# Reshaping a minibinder against an MmcQ/YjbR family protein

The binder covers a patch of strands and loops where aromatic rings lie among charged side chains. That patch belongs to our target, an MmcQ/YjbR family DNA-binding protein from Bacilli.

Target sequence: MVTREKVFAFVEENYNVTPDYPWKTYSNYAALRHNNNEKWFGLIMDITKDKLGLTGYEKIDVLNLKVRKEFIGPLRQKKGIYQAYHMDKSNWVSINLSEVNSMNQIKDLVAESYELTM

Starting minibinder, 69 residues: GVLEEARKKLQNGSLDKDDIAEILMDIFPLAGPETKAKIDKVFDAFQGLSAEEVRQKAMKLAEEAIAEQ

Modelled complex:
């Protein structure tokens, strides 16, 4: 399974980025920002899974990533990838990290979000 | 404060929709329940709105959140 710590390790290793925690009330919400312009390329939130349309109310970690509009439909058909909670649903997806088996399954999506938000 | 800074940032007419989404996330934790629901509706409608339309809606929501204080 992928954890937020594995995502943080990946972005630190590949982009020299550490997470930013801008909201005291939502102390586990973490923004992944470009160092040069501070734009988000990723957002991690601990939300109840009903926010993704799933049955139940347990807390999950989701990763929001920017994607190309033409890939929204195909991506949302993949296991663990949903319509974004918050953000522009035409350009972002939410990934339930507990449904992803390894960083290899999402590393290209992280890289694409990084490139799209430069 | 945070809400006043959000309102100030929203006066920038060159913001793209991702910039505005970030500002809405700054507003969201500080908003009362009715204003939080309005913010969620703006996120749901994002794809059908221009950046200027989203900015205007976000400005009104920032003003509402300030008034709730």
């Amino acid at each position: 399974m992928v954890t937020r710590e594995k995502v943080f390790a990946f972005v630190e290793e590949n982009y020299n980025v550490t997470p930013d925690y801008p909201w005291k009330t939502y102390s586990n919400y973490a923004a992944l920002r470009h160092n040069n312009n501070e734009k988000w390329f990723g957002l991690i939130m601990d939300i109840t899974k009903d926010k993704l349309g799933l049955t139940g109310y347990e807390k999950i970690d989701v990763l929001n990533l920017k994607v190309r509009k033409e890939f929204i439909g195909p991506l949302r058909q993949k296991k663990g990838i949903y319509q974004a909670y918050h953000m522009d649903k035409s350009n972002w997806v939410s990934i339930n990290l507990s449904e992803v088996n390894s960083m290899n399954q999402i590393k290209d999506l992280v890289a694409e979000s990084y490139e799209l938000t430069m | 404060g945070v809400l006043e800074e959000a309102r100030k940032k929203l006066q920038n007419g060159s913001l793209d929709k991702d910039d505005i989404a970030e500002i809405l996330m700054d507003i969201f934790p500080l908003a009362g329940p009715e204003t939080k629901a309005k913010i969620d509706k703006v996120f749901d409608a994002f794809q059908g709105l221009s950046a200027e339309e989203v900015r205007q809606k976000a400005m009104k929501l920032a003003e509402e959140a300030i008034a709730e204080q």

The binder meets the target mainly through helices 2 and 3. Each step makes one or more swaps in the incumbent, the best design so far, and is judged against it. All structures and outcomes here are computed predictions, not measurements.

## 1. F43L

Binder F43, in helix 3, rests against target H86 and M87. Would F43L be a predicted gain or loss for binding?

A large loss. The variant has no reliable placement on the target, so its contacts are unknown. Leucine may be too small to stand in for the ring.

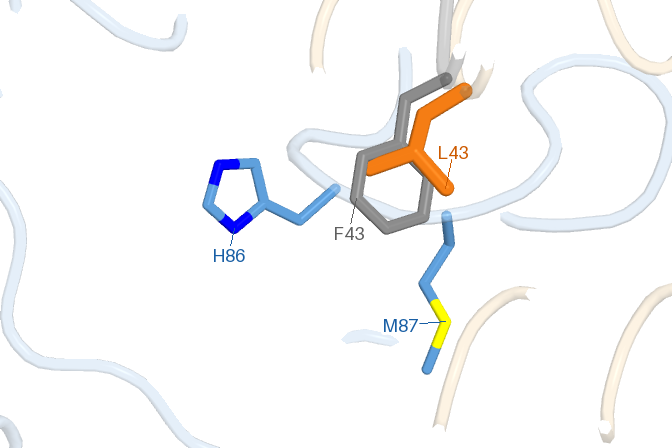
F43L beside target H86 and M87, with the old side chain gray, the new one orange and target residues blue. The close-ups each come from a single predicted structure, whose polar contacts are dashed; the description keeps to bonds found in a majority of the models.

## 2. K36T

Binder K36, in helix 3, only grazes target Y26. True or false: with K36T, the design is predicted to bind less well?

True, and by a wide margin. No dependable pose emerges, which so faint a contact does not explain. Threonine branches close to the backbone and might unsettle the helix.

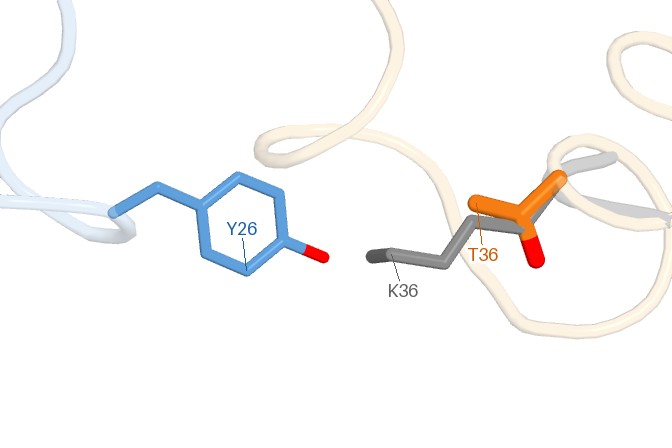
K36T near target Y26, with the variant laid onto the earlier design's pose.

## 3. D18T

In helix 2, binder D18 forms a salt bridge with target K66, and it both touches and hydrogen-bonds to target W92. Would you expect D18T to loosen the modelled hold?

Yes, greatly. The binder finds no convincing position, probably because neutral threonine cannot replace a carboxylate that serves both partners.

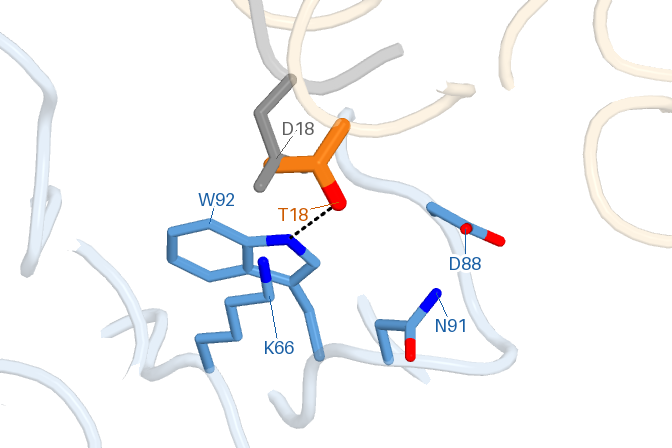
D18T with target K66, D88, N91 and W92.

## 4. D19P, A21G and Q47I

In helix 2, binder D19 pairs with target K39 and binder A21 touches target M87. Binder Q47, in helix 3, brushes target D88, K89 and S90. Are D19P, A21G and Q47I together a computed gain or loss?

A heavy loss. The binder sits differently: its P19 has no lasting partner, its G21 skims target W23, and its I47 lies against target E38 and W40. Proline and glycine may destabilize helix 2, though this step isolates neither.

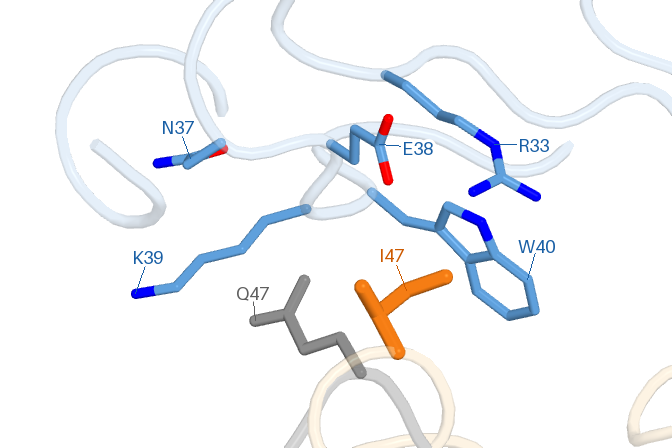
Q47I near target E38, K39 and W40, with the old binder laid onto the new pose.

## 5. D16Y

Binder D16 reaches from a loop to form a salt bridge with target K39. True or false: D16Y weakens predicted binding?

True. The tyrosine hardly meets K39, and binder A21 loses touch with target M87. The missing charge pair is the likely cause.

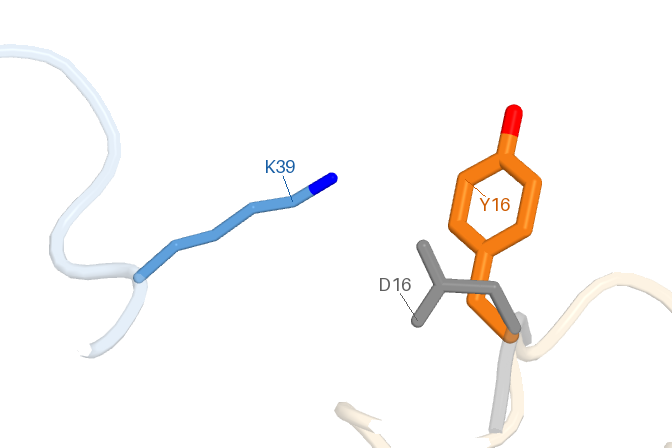
D16Y beside target K39.

## 6. M25H

Binder M25, in helix 2, nestles among target W23, Y29, W40 and H86, and its backbone hydrogen-bonds to W23. Would you expect M25H to loosen the computed hold?

No, it tightens it greatly, and this variant becomes the incumbent. Histidine gives up target Y29, keeps the other contacts and adds a hydrogen bond to the backbone of target H86. This aromatic pocket seems to reward a ring that also supplies a polar group.

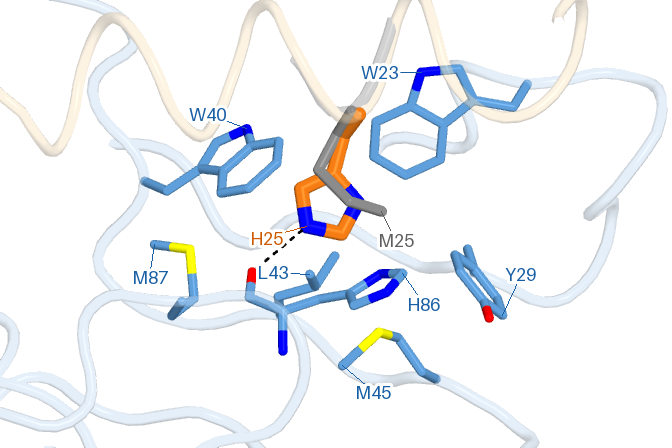
M25H among target W23, Y29, W40 and H86.

## 7. P29A

Binder P29, in helix 2, lies against target W23 and Y26. Would P29A be a gain or a loss for modelled binding?

A large loss. The pose changes, leaving the alanine without a stable contact. In this incumbent, the proline may help seat the helix against the aromatic loop.

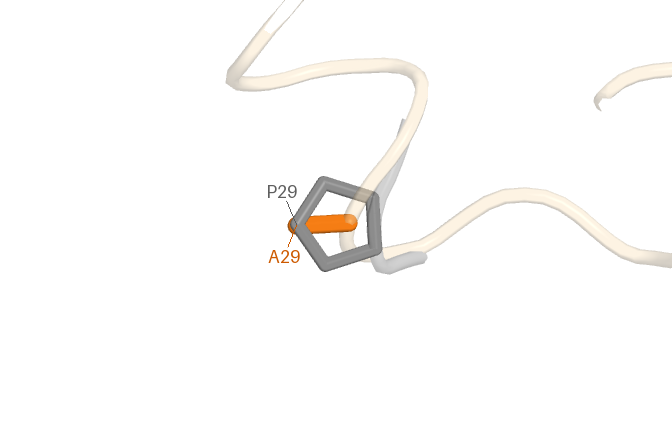
P29A with the old binder laid onto the new pose and no target residue close enough to draw.

## 8. F46M

Binder F46, in helix 3, leans on target D88. True or false: with F46M, predicted binding falls below the incumbent's?

False; it improves, and F46M is carried forward. Methionine touches the same residue, so the contacts do not explain the gain. A flexible chain may fit this loop more easily than a rigid ring.

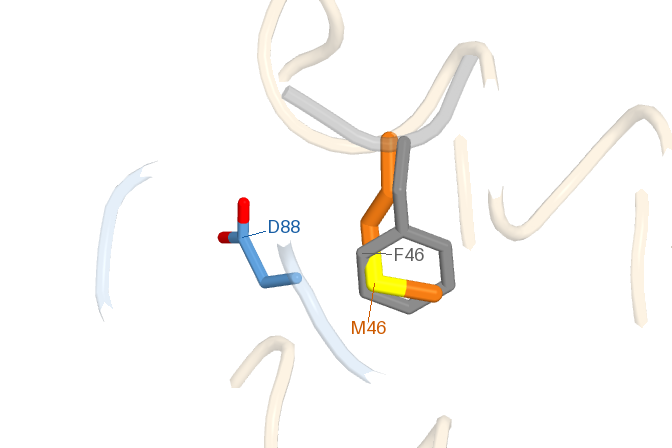
F46M beside target D88.

## 9. G48E

Binder G48, in helix 3, has no regular partner on the target. Would you expect G48E to loosen the predicted hold?

Yes, considerably. The glutamate forms a salt bridge with target K39, but with the binder in another pose. The added charge may favor a poorer arrangement, so a new salt bridge need not mean progress.

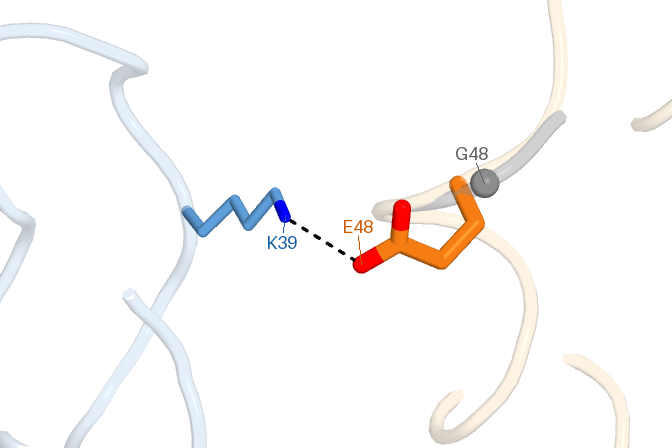
G48E and target K39, with the old binder laid onto the new pose.

## 10. G13P, A21V and P29A

Binder G13, in a loop, makes no lasting target contact. In helix 2, binder A21 meets target M87, and binder P29 meets target W23 and Y26. Do G13P, A21V and P29A add up to a predicted gain or loss?

A gain, and all three join the incumbent. Binder P13 remains free of the target, and binder V21 keeps target M87. Binder A29 touches target W23 and Y26, while its backbone hydrogen-bonds to target T25.

Elsewhere, binder K36 settles against target Y26. Binder K17 loses its salt bridge with target D88, binder H25 its backbone hydrogen bond to target W23, and binder F43 its contact with target M87.

P29A alone fares badly in step 7, so its effect depends on its company. A stiffer loop or a bulkier valine might compensate, but no single swap can take the credit.

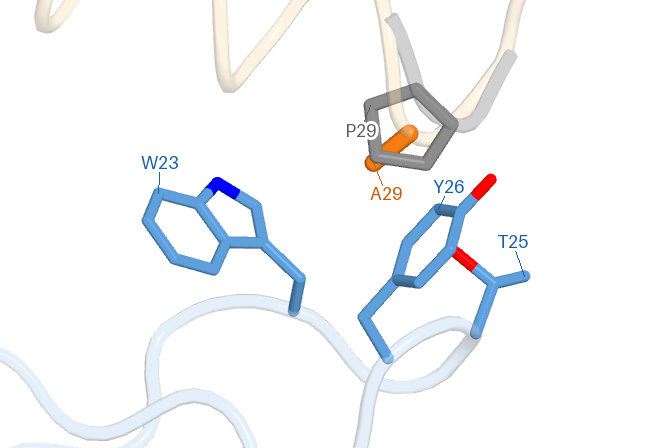
P29A with target W23, T25 and Y26.

## 11. E22K

Binder E22, in helix 2, forms a salt bridge with target R33 and lies along target W40. True or false: reversing its charge with E22K weakens computed binding?

False; it is about the same, and the incumbent stays. Lysine puts a positive charge near R33, yet still covers W40 and hydrogen-bonds to the backbone of target E38. These contacts may offset the repulsion.

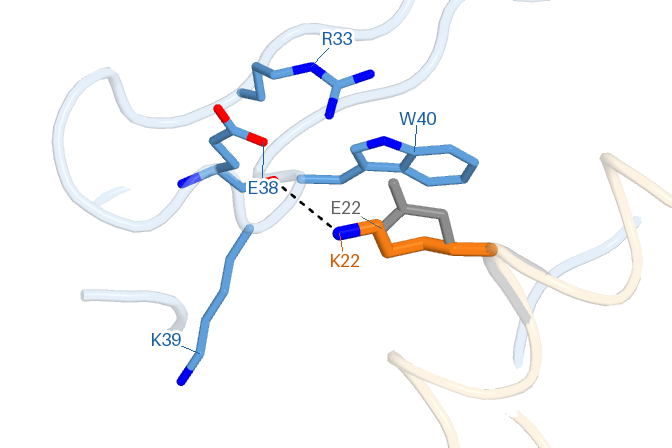
E22K with target R33, E38, K39 and W40.

## 12. H25F, F43Y and M59K

Binder H25 sits among target W23, W40 and H86, bonding to the backbone of H86. Binder F43 also touches H86, while binder M59, in helix 4, has no steady partner. Would you expect H25F, F43Y and M59K to loosen the modelled hold?

Yes, sharply. Binder F25 reaches target W23, Y29, L43, M45 and H86, but loses W40 and the hydrogen bond. Binder Y43 still meets H86, and binder K59 stays unengaged. Hydrophobic packing may be a poor substitute for that bond, though the other swaps could share the blame.

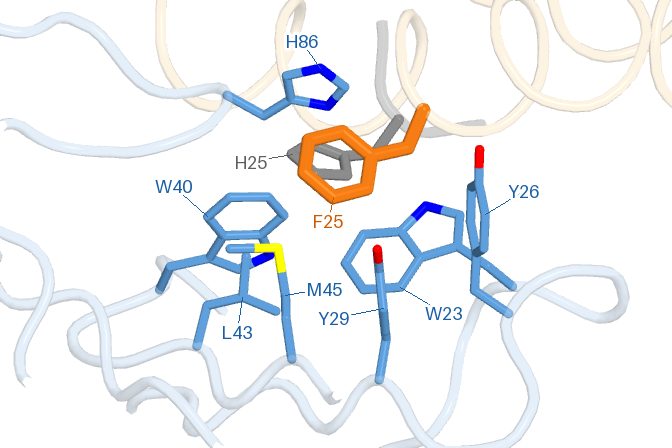
H25F among target W23, Y29, W40, L43, M45 and H86.

## 13. M46K

Binder M46 rests on the acidic target D88. Would M46K be a predicted gain or loss?

A large loss. Lysine touches target M87 and D88 and hydrogen-bonds to the M87 backbone, but forms no salt bridge. Partly shielding its charge from water may cost more than those contacts repay.

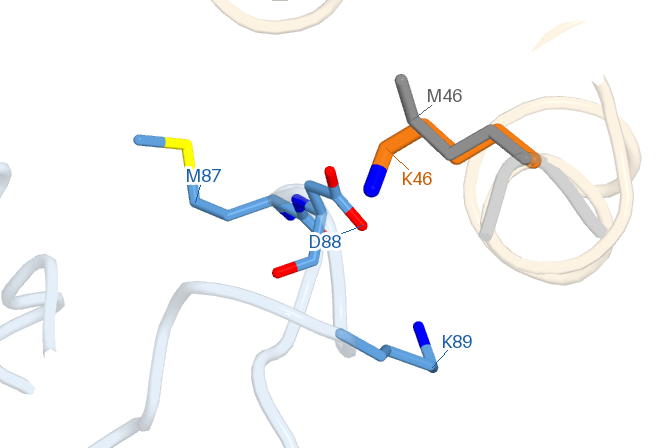
M46K beside target M87, D88 and K89.

## 14. F28L

Binder F28, in helix 2, contacts target Y26 and H86. True or false: F28L is predicted to bind less well than the incumbent?

False; it does about as well, and the incumbent remains. Leucine keeps Y26 and lets go of H86, suggesting that the latter contact contributes little here.

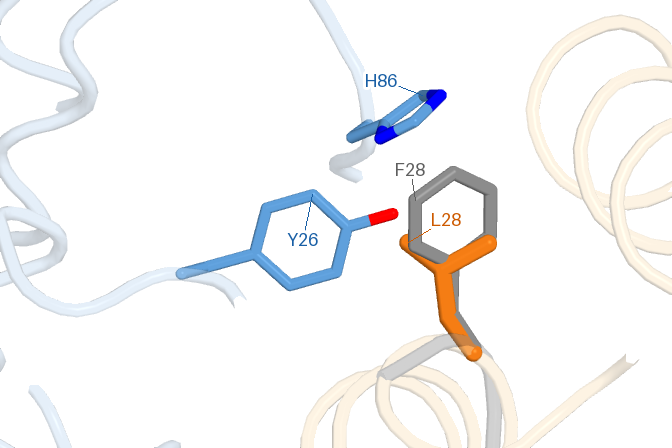
F28L with target Y26 and H86.

## 15. F28M

F28M replaces the same binder ring beside target Y26 and H86. Would you expect it to loosen the computed hold?

No, the hold is essentially unchanged, and F28 stays. Methionine reaches both partners, although binder H25 stops packing against H86 and binder D18 comes near the like charge of target D88. A sizeable hydrophobic side chain seems sufficient at this position.

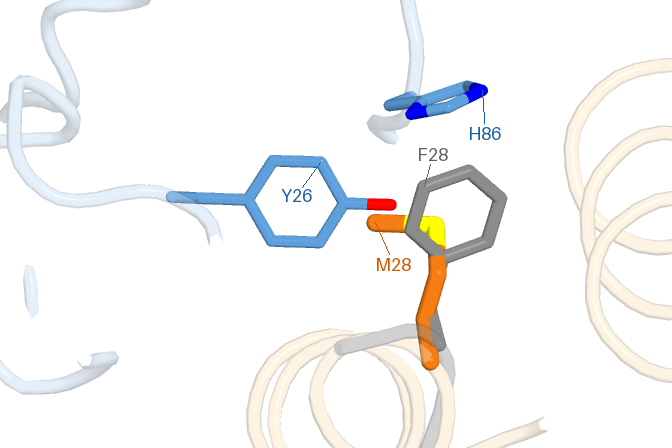
F28M with target Y26 and H86.

## 16. H25M, F43Y and Q47S

Binder H25 occupies its aromatic pocket, binder F43 touches target H86, and binder Q47 skims target Q83, D88, K89 and S90. Are H25M, F43Y and Q47S a modelled gain or loss?

A steep loss. Binder M25 contacts target W23, Y29, W40 and H86 without histidine's hydrogen bond. Binder Y43 meets target H86 and M87, and binder S47 grazes target D88 and S90. Binder A29 also loses its bond to target T25, and binder K36 its packing against target Y26.

Step 6 makes H25M a likely contributor. F43Y also appears in the loss at step 12, but is never tried alone.

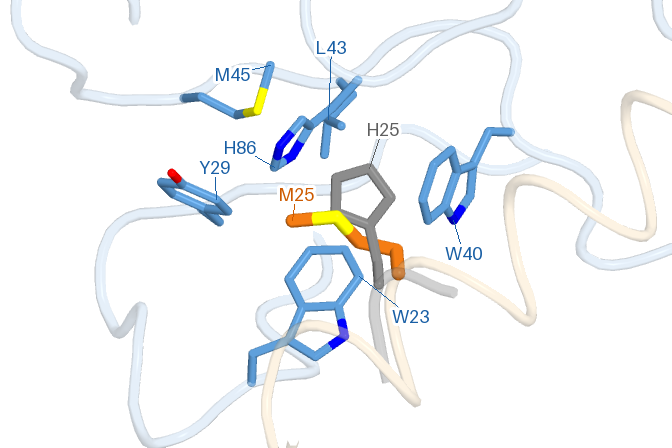
H25M among target W23, Y29, W40 and H86.

## 17. Q47I

Binder Q47 makes only glancing contact with target Q83, D88, K89 and S90. True or false: Q47I alone lowers predicted binding?

False; it stays roughly level, and the swap is not kept. Isoleucine settles against K89 and S90, while binder D18 approaches the similarly charged target D88. This tolerance points toward the helix 2 swaps as the trouble in step 4.

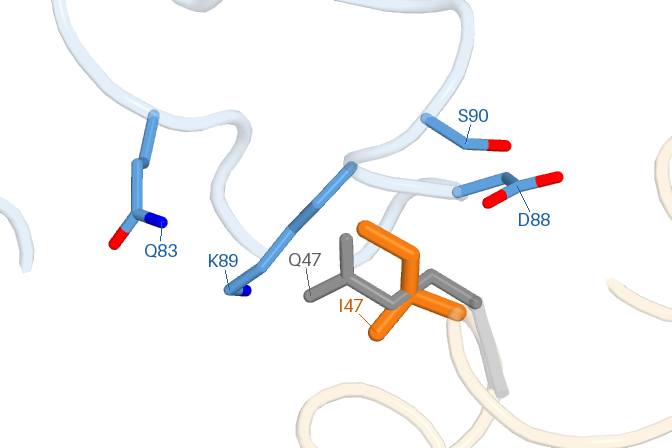
Q47I with target Q83, D88, K89 and S90.

## What this target wants from a binder

The best design overall comes from step 10. It carries G13P, A21V, M25H, P29A and F46M, and is predicted to bind far better than the start, with a confidently modelled interface.

Final sequence: GVLEEARKKLQNPSLDKDDIVEILHDIFALAGPETKAKIDKVFDAMQGLSAEEVRQKAMKLAEEAIAEQ

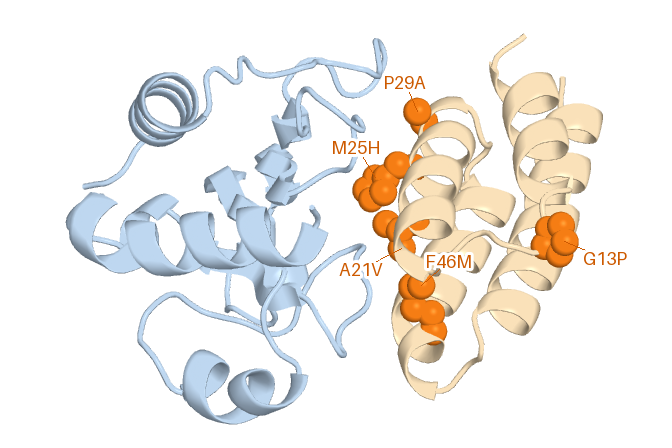
The final complex, with the target pale blue, the binder pale orange and side chains that differ from the start as orange spheres.

At the center, the predictions favor histidine at binder position 25, packed among target W23, W40 and H86 and hydrogen-bonded to the H86 backbone. Along helix 3, they favor lysine over threonine at 36, phenylalanine at 43, and methionine over phenylalanine or lysine at 46. They also favor aspartates at binder positions 16 and 18, facing target K39 and K66.

Other binder positions allow more freedom: 22 accepts glutamate or lysine, 28 accepts phenylalanine, leucine or methionine, and 47 accepts glutamine or isoleucine. Alanine at 29 is favored only alongside proline at 13 and valine at 21.

The predictions argue against removing the charge at binder position 16 or 18, putting a purely hydrophobic side chain at 25, combining proline at 19 with glycine at 21, or adding glutamate at 48.